Client: Which part of the target does this nanobody cover? The target is thioredoxin from the barley mildew fungus Blumeria hordei: MVIHTITSLDGYRELVRNHERVVVQFTADWCGPCKTIAPKLQELSEEFKNIHFTSANVDHSLDLCAEFNIKSIPSFIAVKNGNKNGHIVGGSYSSLRQIIEDLARP
The nanobody I start from, the first incumbent, is: QVQLVESGGRLVQTGGSLRLSCAASGDTDRIRAMGWFRQAPGKEREFVAAITGRDGSTYYADSVAGRFTISRDNAKNTVALQMNSLKPEDTAIYYCAALARGVGDKAVLYWGQGTQVTVSS

The predicted pose of the binder on its target:
Amino acid sequence: MVIHTITSLDGYRELVRNHERVVVQFTADWCGPCKTIAPKLQELSEEFKNIHFTSANVDHSLDLCAEFNIKSIPSFIAVKNGNKNGHIVGGSYSSLRQIIEDLARP
Amino acid sequence: QVQLVESGGRLVQTGGSLRLSCAASGDTDRIRAMGWFRQAPGKEREFVAAITGRDGSTYYADSVAGRFTISRDNAKNTVALQMNSLKPEDTAIYYCAALARGVGDKAVLYWGQGTQVTVSS
Repeated sequence: MVIHTITSLDGYRELVRNHERVVVQFTADWCGPCKTIAPKLQELSEEFKNIHFTSANVDHSLDLCAEFNIKSIPSFIAVKNGNKNGHIVGGSYSSLRQIIEDLARP
Repeated sequence: QVQLVESGGRLVQTGGSLRLSCAASGDTDRIRAMGWFRQAPGKEREFVAAITGRDGSTYYADSVAGRFTISRDNAKNTVALQMNSLKPEDTAIYYCAALARGVGDKAVLYWGQGTQVTVSS
């Protein structure tokens, strides 16, 4: 599996310190659109090997949800060199691919 | 909708203990996690502790680990924060928060109004 789980704000901070390009998906088991986009996110993680793909379950990540003001899932945060590089809400594959392509640029 | 009401904040001396309580009402069956945040004057709100899921898993900010304990009373939909070995740096407004499943695919974060904790020398 190329999608890594994070569970805390401290874990997120360590992750972005150690990886130049990170994507975080906010998700939950009760989220239908999250399940629908999951195979596409897996495909993207195999295509963009210079990006560290991660997942946070909102039921277990209160600190992360508060930090990023998450109001709807799925949500995706792109981080480059420790800085927020993009943010989308919803399960649009085209929007997700766009922020990942933007994140992958040198 | 979920309403959160904190109680228990007061003035205590360094080294003292204090117990905060947060009661949830409304659509409490939708709550997936509860926790505490705090905001000191001139600082951003920071995470303190959370209790999650049906199994009651807990986690803490490094700054309070070993001194604070979060606990939950499922029958009363309340959470408590036991604060021991208090330091002046713990002075803040403490906010209760709850993450709930909203209608559809919404994740909703509810906040209480806060309770002041002041730790004096």

Consultant: It covers the surface around the active site, the WCGPC motif that thioredoxins use for redox chemistry. The target offers W30 and P33 from that motif, a loop running through V58, D59 and H60, a helix presenting L62, D63, C65 and A66, and a second loop from I70 to I73. The patch is largely greasy, with acids at D10, D59 and D63 around it. On the binder, L99 in CDR3 packs against V58 and C65, L109 against A66, and framework F37 against L62, D63 and A66. R32 in CDR1 lies on D59, while Y59 in CDR2 hydrogen-bonds to D63. Residues 105 and 107 of CDR3 pair backbone to backbone with the target's I73 and K71. One awkward spot is the binder's own D62, an acid close to the target's D10.

Every effect I report rests on how a structure prediction model scores the interface, so structures and outcomes alike are computed, not measured. Residues are numbered sequentially along each chain.

Client: Take L99 in CDR3, which sits over V58 and C65. What does the mutation L99E do?

Consultant: The variant is much less likely to bind, by the model, so the incumbent stays. L99 offers the target a greasy side chain, and E99 replaces it with a charged one. The model finds no reliable placement for the variant, so there are no new contacts to read. A likely reason is that a negative charge is poorly suited to a nonpolar spot.

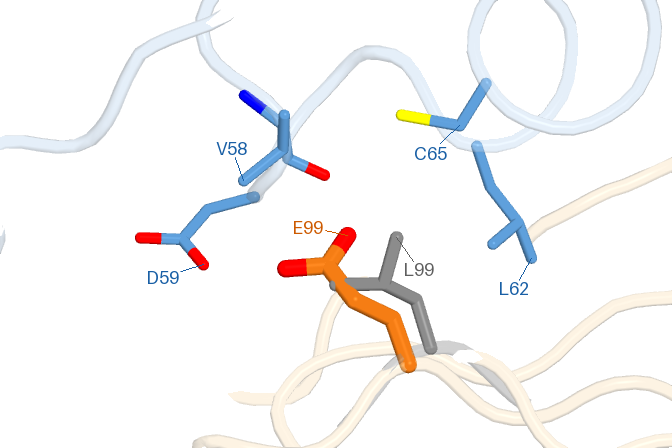
L99E, with the old side chain in gray, the new one in orange and the target's V58, D59, L62 and C65 in blue. Dashes in these pictures mark polar contacts in a single prediction; the description keeps to bonds found in a majority of the models.

Client: L109 is also in CDR3, against the target's A66. What about L109V?

Consultant: Predicted binding is essentially unchanged, and the incumbent stays. L109 packs on A66, whereas V109 rests on the neighbouring L62. Both side chains are nonpolar, which probably explains why the swap is tolerated: the shorter one still finds a greasy neighbour.

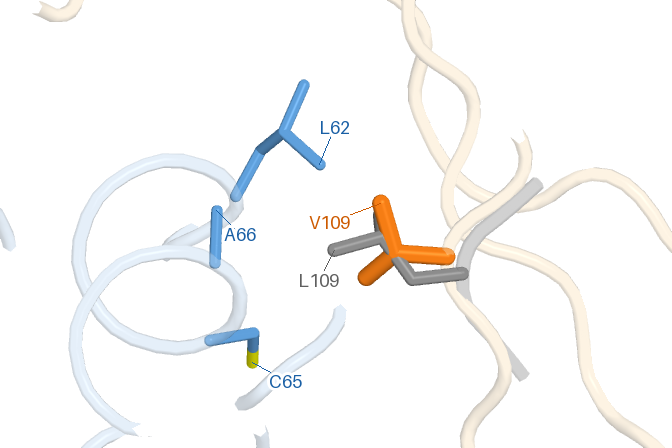
L109V beside the target's L62, C65 and A66.

Client: D105 in CDR3 touches P33 and pairs with I73. How does D105Q fare?

Consultant: The model sees next to no difference, so D105 remains in the incumbent. Q105 keeps both the packing on P33 and the backbone pairing with I73. Elsewhere, Y59 loses its packing on the target's D63, and R101 loses its hydrogen bond to the backbone of W30. The preserved pairing does not depend on which side chain is there, which may be why losing the charge matters little.

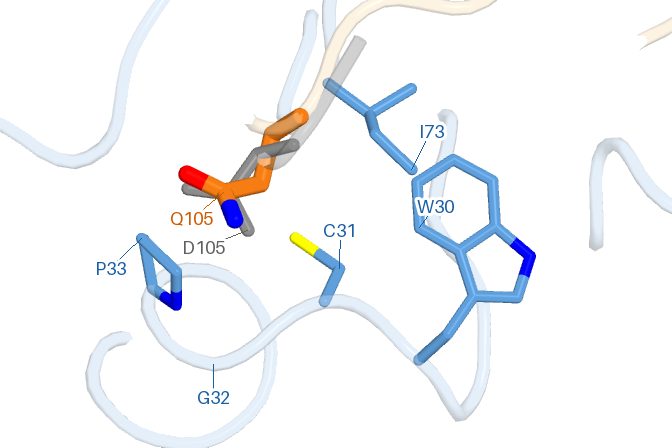
D105Q beside the target's W30, C31, G32, P33 and I73.

Client: Next, three mutations together: Y59D in CDR2, with G104L and D105K in CDR3.

Consultant: This variant is expected to hurt binding badly, and none of the three is carried forward. In the incumbent, Y59 hydrogen-bonds to D63 and to the backbone of L62 and D63, G104 only grazes W30, and D105 holds its place by P33 and I73. The variant has no dependable modelled pose, so its own contacts are unknown. Y59D may contribute by setting an acid near the target's acidic D63, but the trio cannot be separated.

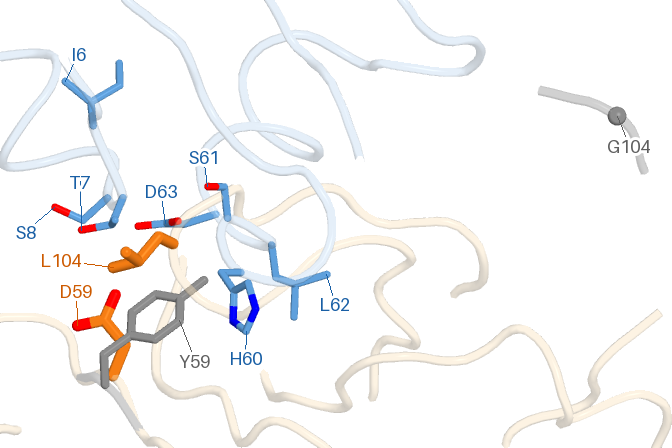
Y59D and G104L laid onto the earlier design's pose, with the target's I6, T7, S8, H60, S61, L62 and D63.

Client: Then R32L in CDR1, with R101A and K106V in CDR3?

Consultant: Much weaker predicted binding, and the incumbent is kept. R32 lies against D59, R101 packs on W30 and hydrogen-bonds to its backbone, and K106 makes only light contact with W30, K71 and S72. Again the model settles on no trustworthy arrangement. The variant strips out three positive charges, one of them beside the target's acidic D59, which may be part of the cost. Which mutation does the damage is not resolved.

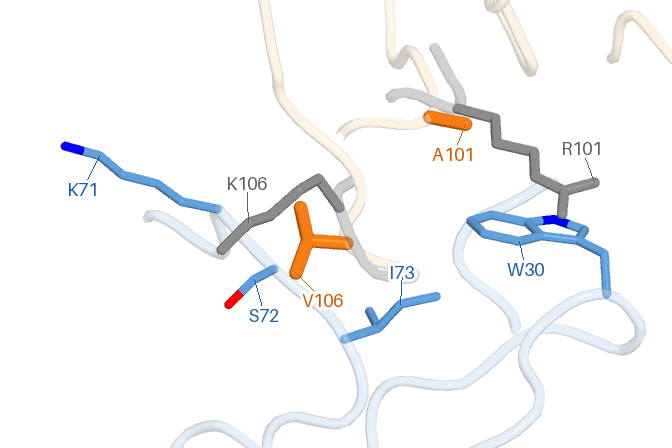
K106V and R101A beside the target's W30, K71, S72 and I73.

Client: What about G35E in CDR1 with T52D and Y59K in CDR2?

Consultant: By the model, this one is far less likely to bind, so all three are dropped. G35 sits lightly by L62, T52 packs on and hydrogen-bonds to H60, and Y59 makes its bonds around D63. No credible pose emerges for the variant. One plausible factor is G35E, which brings a bulky charge to a spot where glycine has no side chain, next to a greasy leucine. That remains a guess, since the three arrive together.

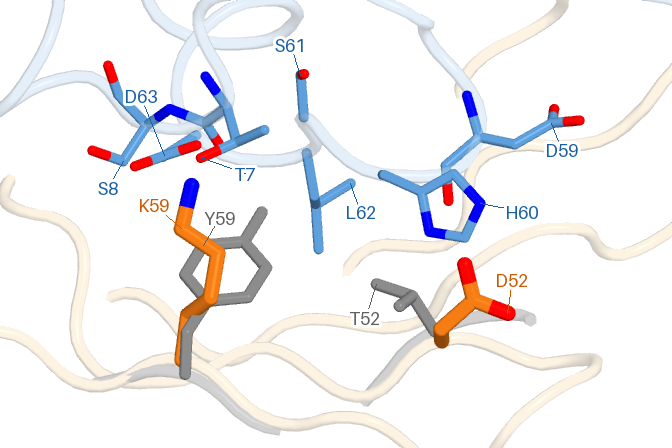
Y59K and T52D laid onto the earlier design's pose, with the target's T7, S8, D59, H60, S61, L62 and D63.

Client: K106 sits at the edge of CDR3, near K71 and S72. Does K106R alone change anything?

Consultant: Hardly at all: predicted binding holds level, and K106 stays. Lysine and arginine both make only light contact with W30, K71 and S72. They share a positive charge and a long, flexible shape, so a flat result is unsurprising.

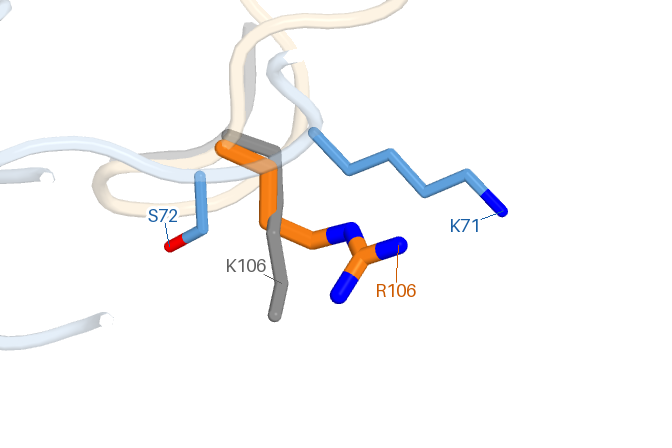
K106R beside the target's K71 and S72.

Client: A107, also in CDR3, pairs with K71 through its backbone. What does A107L do?

Consultant: It is expected to help, a plain gain, and the variant becomes the incumbent, with L107 carried forward. A107 offers little beyond its backbone pairing with K71. L107 keeps that pairing and adds packing on W30, V58 and K71, while D105 gains contact with I73. There are losses too: R101 gives up its hydrogen bond to the backbone of W30, and W111 its packing on A66. The likely benefit is a larger nonpolar side chain covering greasy surface that alanine leaves open.

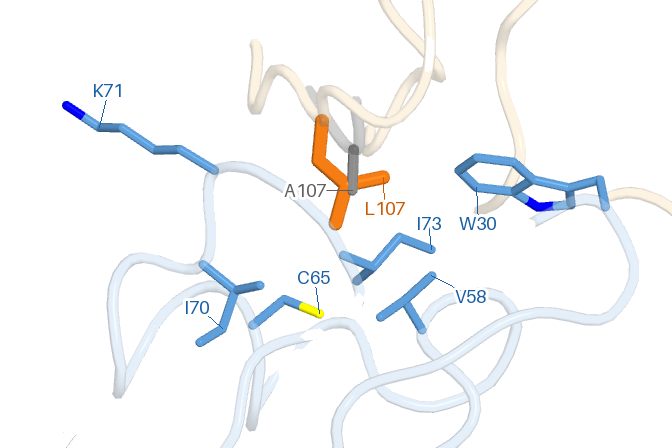
A107L beside the target's W30, V58, C65, I70, K71 and I73.

Client: From that incumbent, try L99I, K106R and L107S, all in CDR3.

Consultant: Predicted binding is far weaker, and the incumbent keeps its residues. I99 shifts from V58 and C65 to L62. S107 still touches W30 and now I73, but loses V58, K71 and the backbone pairing. R106 stays a light contact. Elsewhere, R32 gains W30, Y59 loses a hydrogen bond to the backbone of D63, and D105 loses I73. Small, polar serine probably covers the greasy patch less well than leucine, though L99I is not cleared of blame.

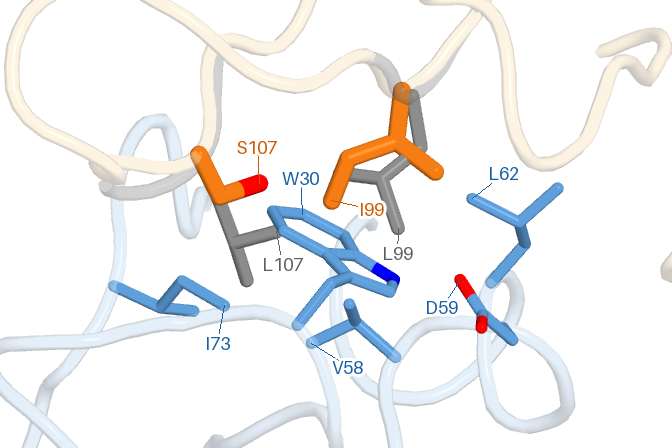
L107S and L99I, with the old binder laid onto the new pose, beside the target's W30, V58, D59, L62 and I73.

Client: T52 in CDR2 packs on H60. What does T52N do on its own?

Consultant: It leaves the prediction about where it was, so T52 stays in the incumbent. N52 keeps the packing on H60 and adds hydrogen bonds to H60 and to the backbone of D59. S57 also gains a hydrogen bond to H60. The contacts look richer, yet the outcome does not move, and nothing in them explains why.

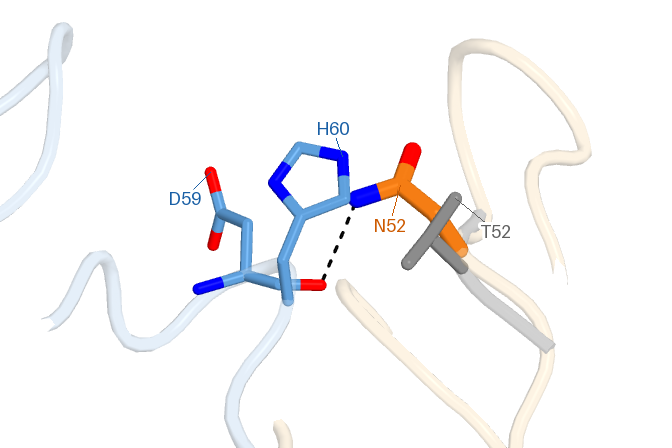
T52N beside the target's D59 and H60.

Client: How about G104F, K106P and L107F together in CDR3?

Consultant: The model rates this variant much less likely to bind, and the incumbent stands. F107 itself looks well placed: it keeps the K71 pairing and packs on W30, V58, K71 and I73. F104 finds no lasting partner on the target, and P106 only skims K71 and S72. Further off, R32 trades D59 for W30, and Y59 moves toward S61, losing its hydrogen bonds to D63 and its backbone. These contacts do not single out a cause.

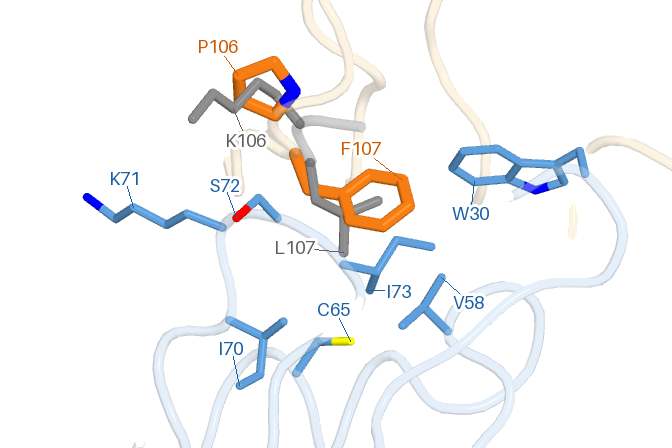
L107F and K106P beside the target's W30, V58, C65, I70, K71, S72 and I73.

Client: And R32P in CDR1, Y59F in CDR2 and L107R in CDR3?

Consultant: A severe predicted loss, so nothing is carried forward. In the incumbent, R32 forms a salt bridge with D59, Y59 hydrogen-bonds around H60, L62 and D63, and L107 covers W30, V58 and K71. No pose of the variant can be trusted. R32P removes the charge that pairs with D59, and L107R puts a charge where a greasy side chain sat; either could plausibly hurt, but the data cannot apportion the loss.

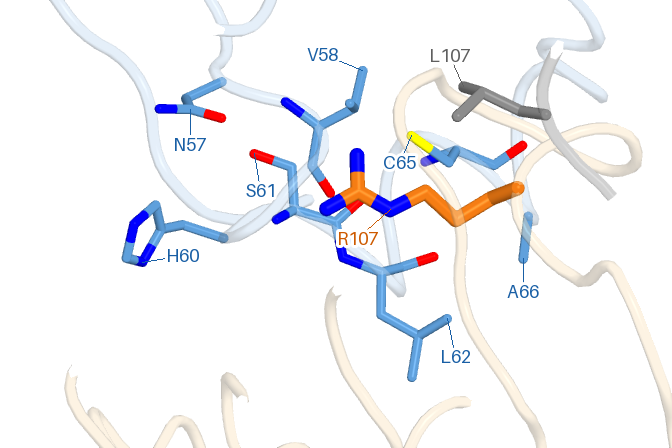
L107R laid onto the earlier design's pose, with the target's N57, V58, H60, S61, L62, C65 and A66.

Client: Consider R32N in CDR1 with L99I and L107F in CDR3.

Consultant: Predicted binding drops sharply, and the incumbent remains. N32 still packs on D59 and hydrogen-bonds to it, but without the salt bridge. I99 again moves to L62. F107 keeps the K71 pairing and packs on V58, C65, I70, K71 and S72, though no longer on W30. Y59 leaves D63 for the backbone of S61, while K106 gains S72. The lost charge pairing at D59 may matter, but no single mutation can be blamed.

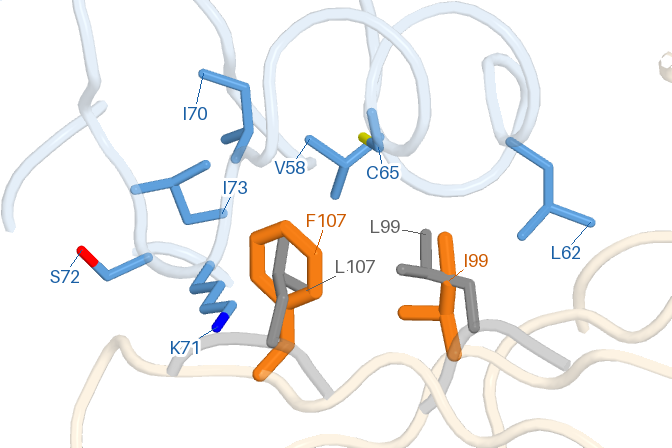
L107F and L99I beside the target's V58, L62, C65, I70, K71, S72 and I73.

Client: Now A33M in CDR1, T52N in CDR2 and L109I in CDR3, as one variant.

Consultant: This is more likely to bind, by the model, a plain step up. It becomes the incumbent, carrying M33, N52 and I109 forward alongside L107. A33 only brushes D59, whereas M33 packs on D59, H60, S61 and L62. N52 keeps H60 and hydrogen-bonds to the backbone of D59, and I109 reaches C65 as well as A66. L99 gains L62. Y59 gives up its bonds to D63 and to the backbone of L62 and D63, taking one to H60 instead. M33's larger nonpolar surface is a likely contributor, but the gain belongs to the trio; T52N alone was neutral.

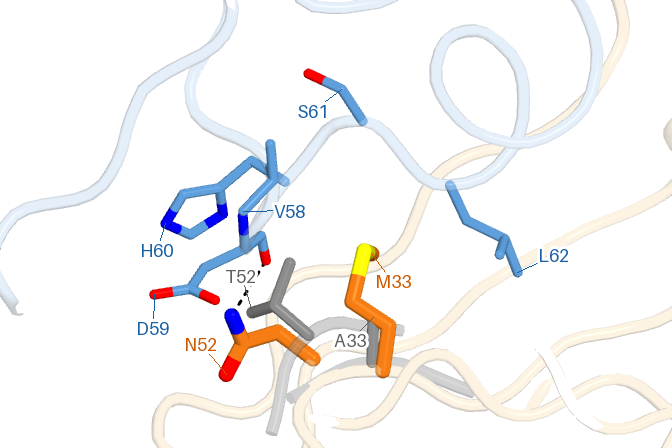
A33M and T52N beside the target's V58, D59, H60, S61 and L62.

Client: Back to position 105 in CDR3. What does D105V do to this incumbent?

Consultant: No real change is predicted, so D105 stays. V105 keeps the packing on P33 and I73 and the backbone pairing with I73. As with D105Q, the surviving pairing probably makes the side chain less critical here.

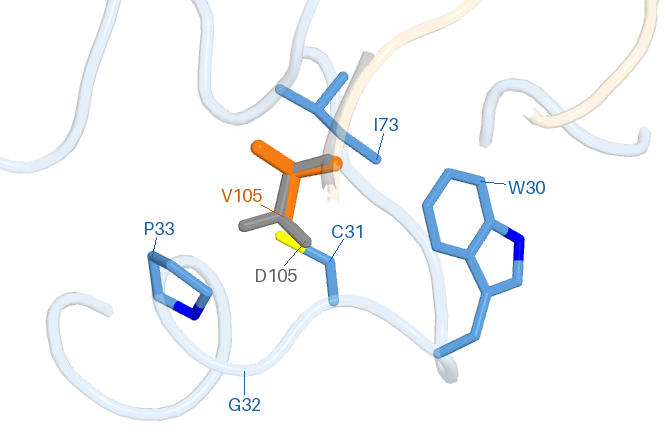
D105V beside the target's W30, C31, G32, P33 and I73.

Client: Try G35S in CDR1 with N52F and Y59D in CDR2.

Consultant: It is expected to hurt a great deal, and the incumbent is unchanged. G35 lies close to L62, N52 holds the D59 backbone and H60, and Y59 packs on and hydrogen-bonds to H60. The model offers no pose worth interpreting. N52F gives up a polar side chain that hydrogen-bonds, and Y59D gives up an aromatic ring, so either may weigh in; the combination hides their shares.

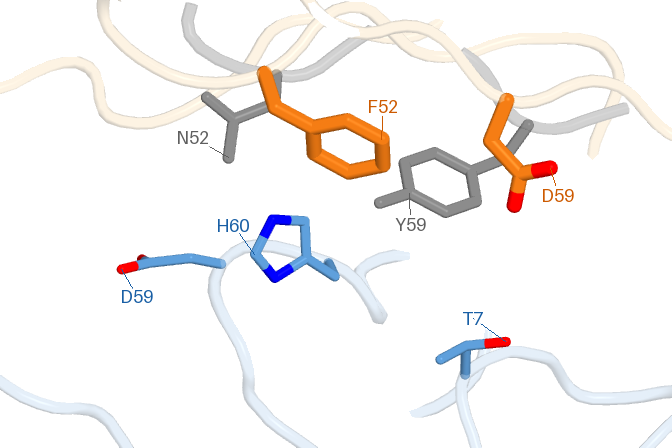
N52F and Y59D beside the target's T7, D59 and H60.

Client: And Y59F in CDR2 with A100V and D105N in CDR3?

Consultant: Predicted binding is plainly stronger, and this variant becomes the incumbent with all three mutations. F59 loses the hydrogen bond to H60 but still packs on it and adds T7. V100, like A100, has no lasting contact with the target. N105 keeps the I73 pairing and packing but leaves P33. Around them, D55 gains a hydrogen bond to H60, L99 swaps L62 for V58, and L107 lets go of K71's side chain while keeping the backbone pairing. Phenylalanine's nonpolar ring may suit this spot, but the contacts do not show which mutation earns the gain.

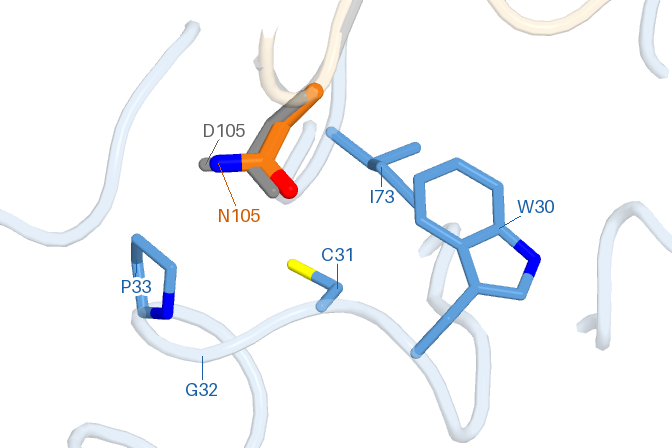
D105N beside the target's W30, C31, G32, P33 and I73.

Client: So where does the design end up?

Consultant: That variant is the overall best, and by the model it is far more likely to bind than the starting nanobody. It carries A33M, T52N, Y59F, A100V, D105N, A107L and L109I: QVQLVESGGRLVQTGGSLRLSCAASGDTDRIRMMGWFRQAPGKEREFVAAINGRDGSTFYADSVAGRFTISRDNAKNTVALQMNSLKPEDTAIYYCAALVRGVGNKLVIYWGQGTQVTVSS

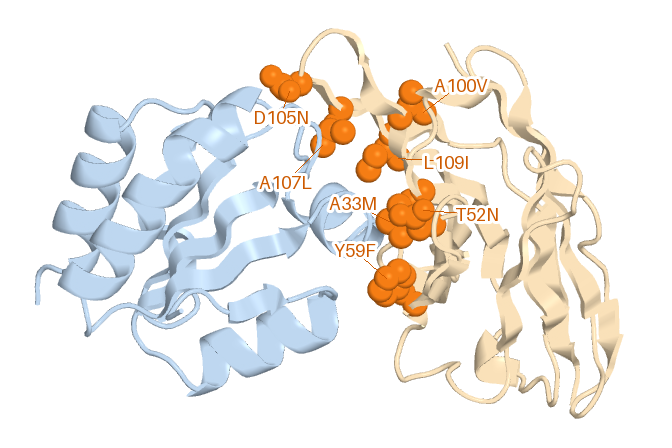
The whole final complex, with the target in pale blue, the binder in pale orange and the side chains that differ from the start as orange spheres.

Client: What does this target want from a binder?

Consultant: The predictions favor a greasy CDR3 core. Position 107 has the clearest case: leucine beats alanine on its own, while serine, arginine and phenylalanine appear only in variants that fail. Position 99 favors leucine over V58 and C65. Glutamate there is strongly disfavored, and isoleucine appears only in losing combinations. Position 109 accepts leucine, valine or isoleucine near L62, C65 and A66.

Around that core, methionine at 33 looks useful across D59 to L62, though it is tested only in company. Arginine at 32 suits the acidic D59; every variant that replaces it does poorly, always alongside other mutations. At 52, a small polar residue such as threonine or asparagine fits beside H60. At 59, an aromatic ring looks best: phenylalanine features in one gain and one loss, while aspartate and lysine occur only in losses.

Position 105 is forgiving as long as its backbone pairing with I73 survives, and 106 tolerates lysine or arginine. What the predictions warn against most clearly is a negative charge in the greasy center. They also give reason for caution about side chains added at G35 or G104, though neither is tested alone.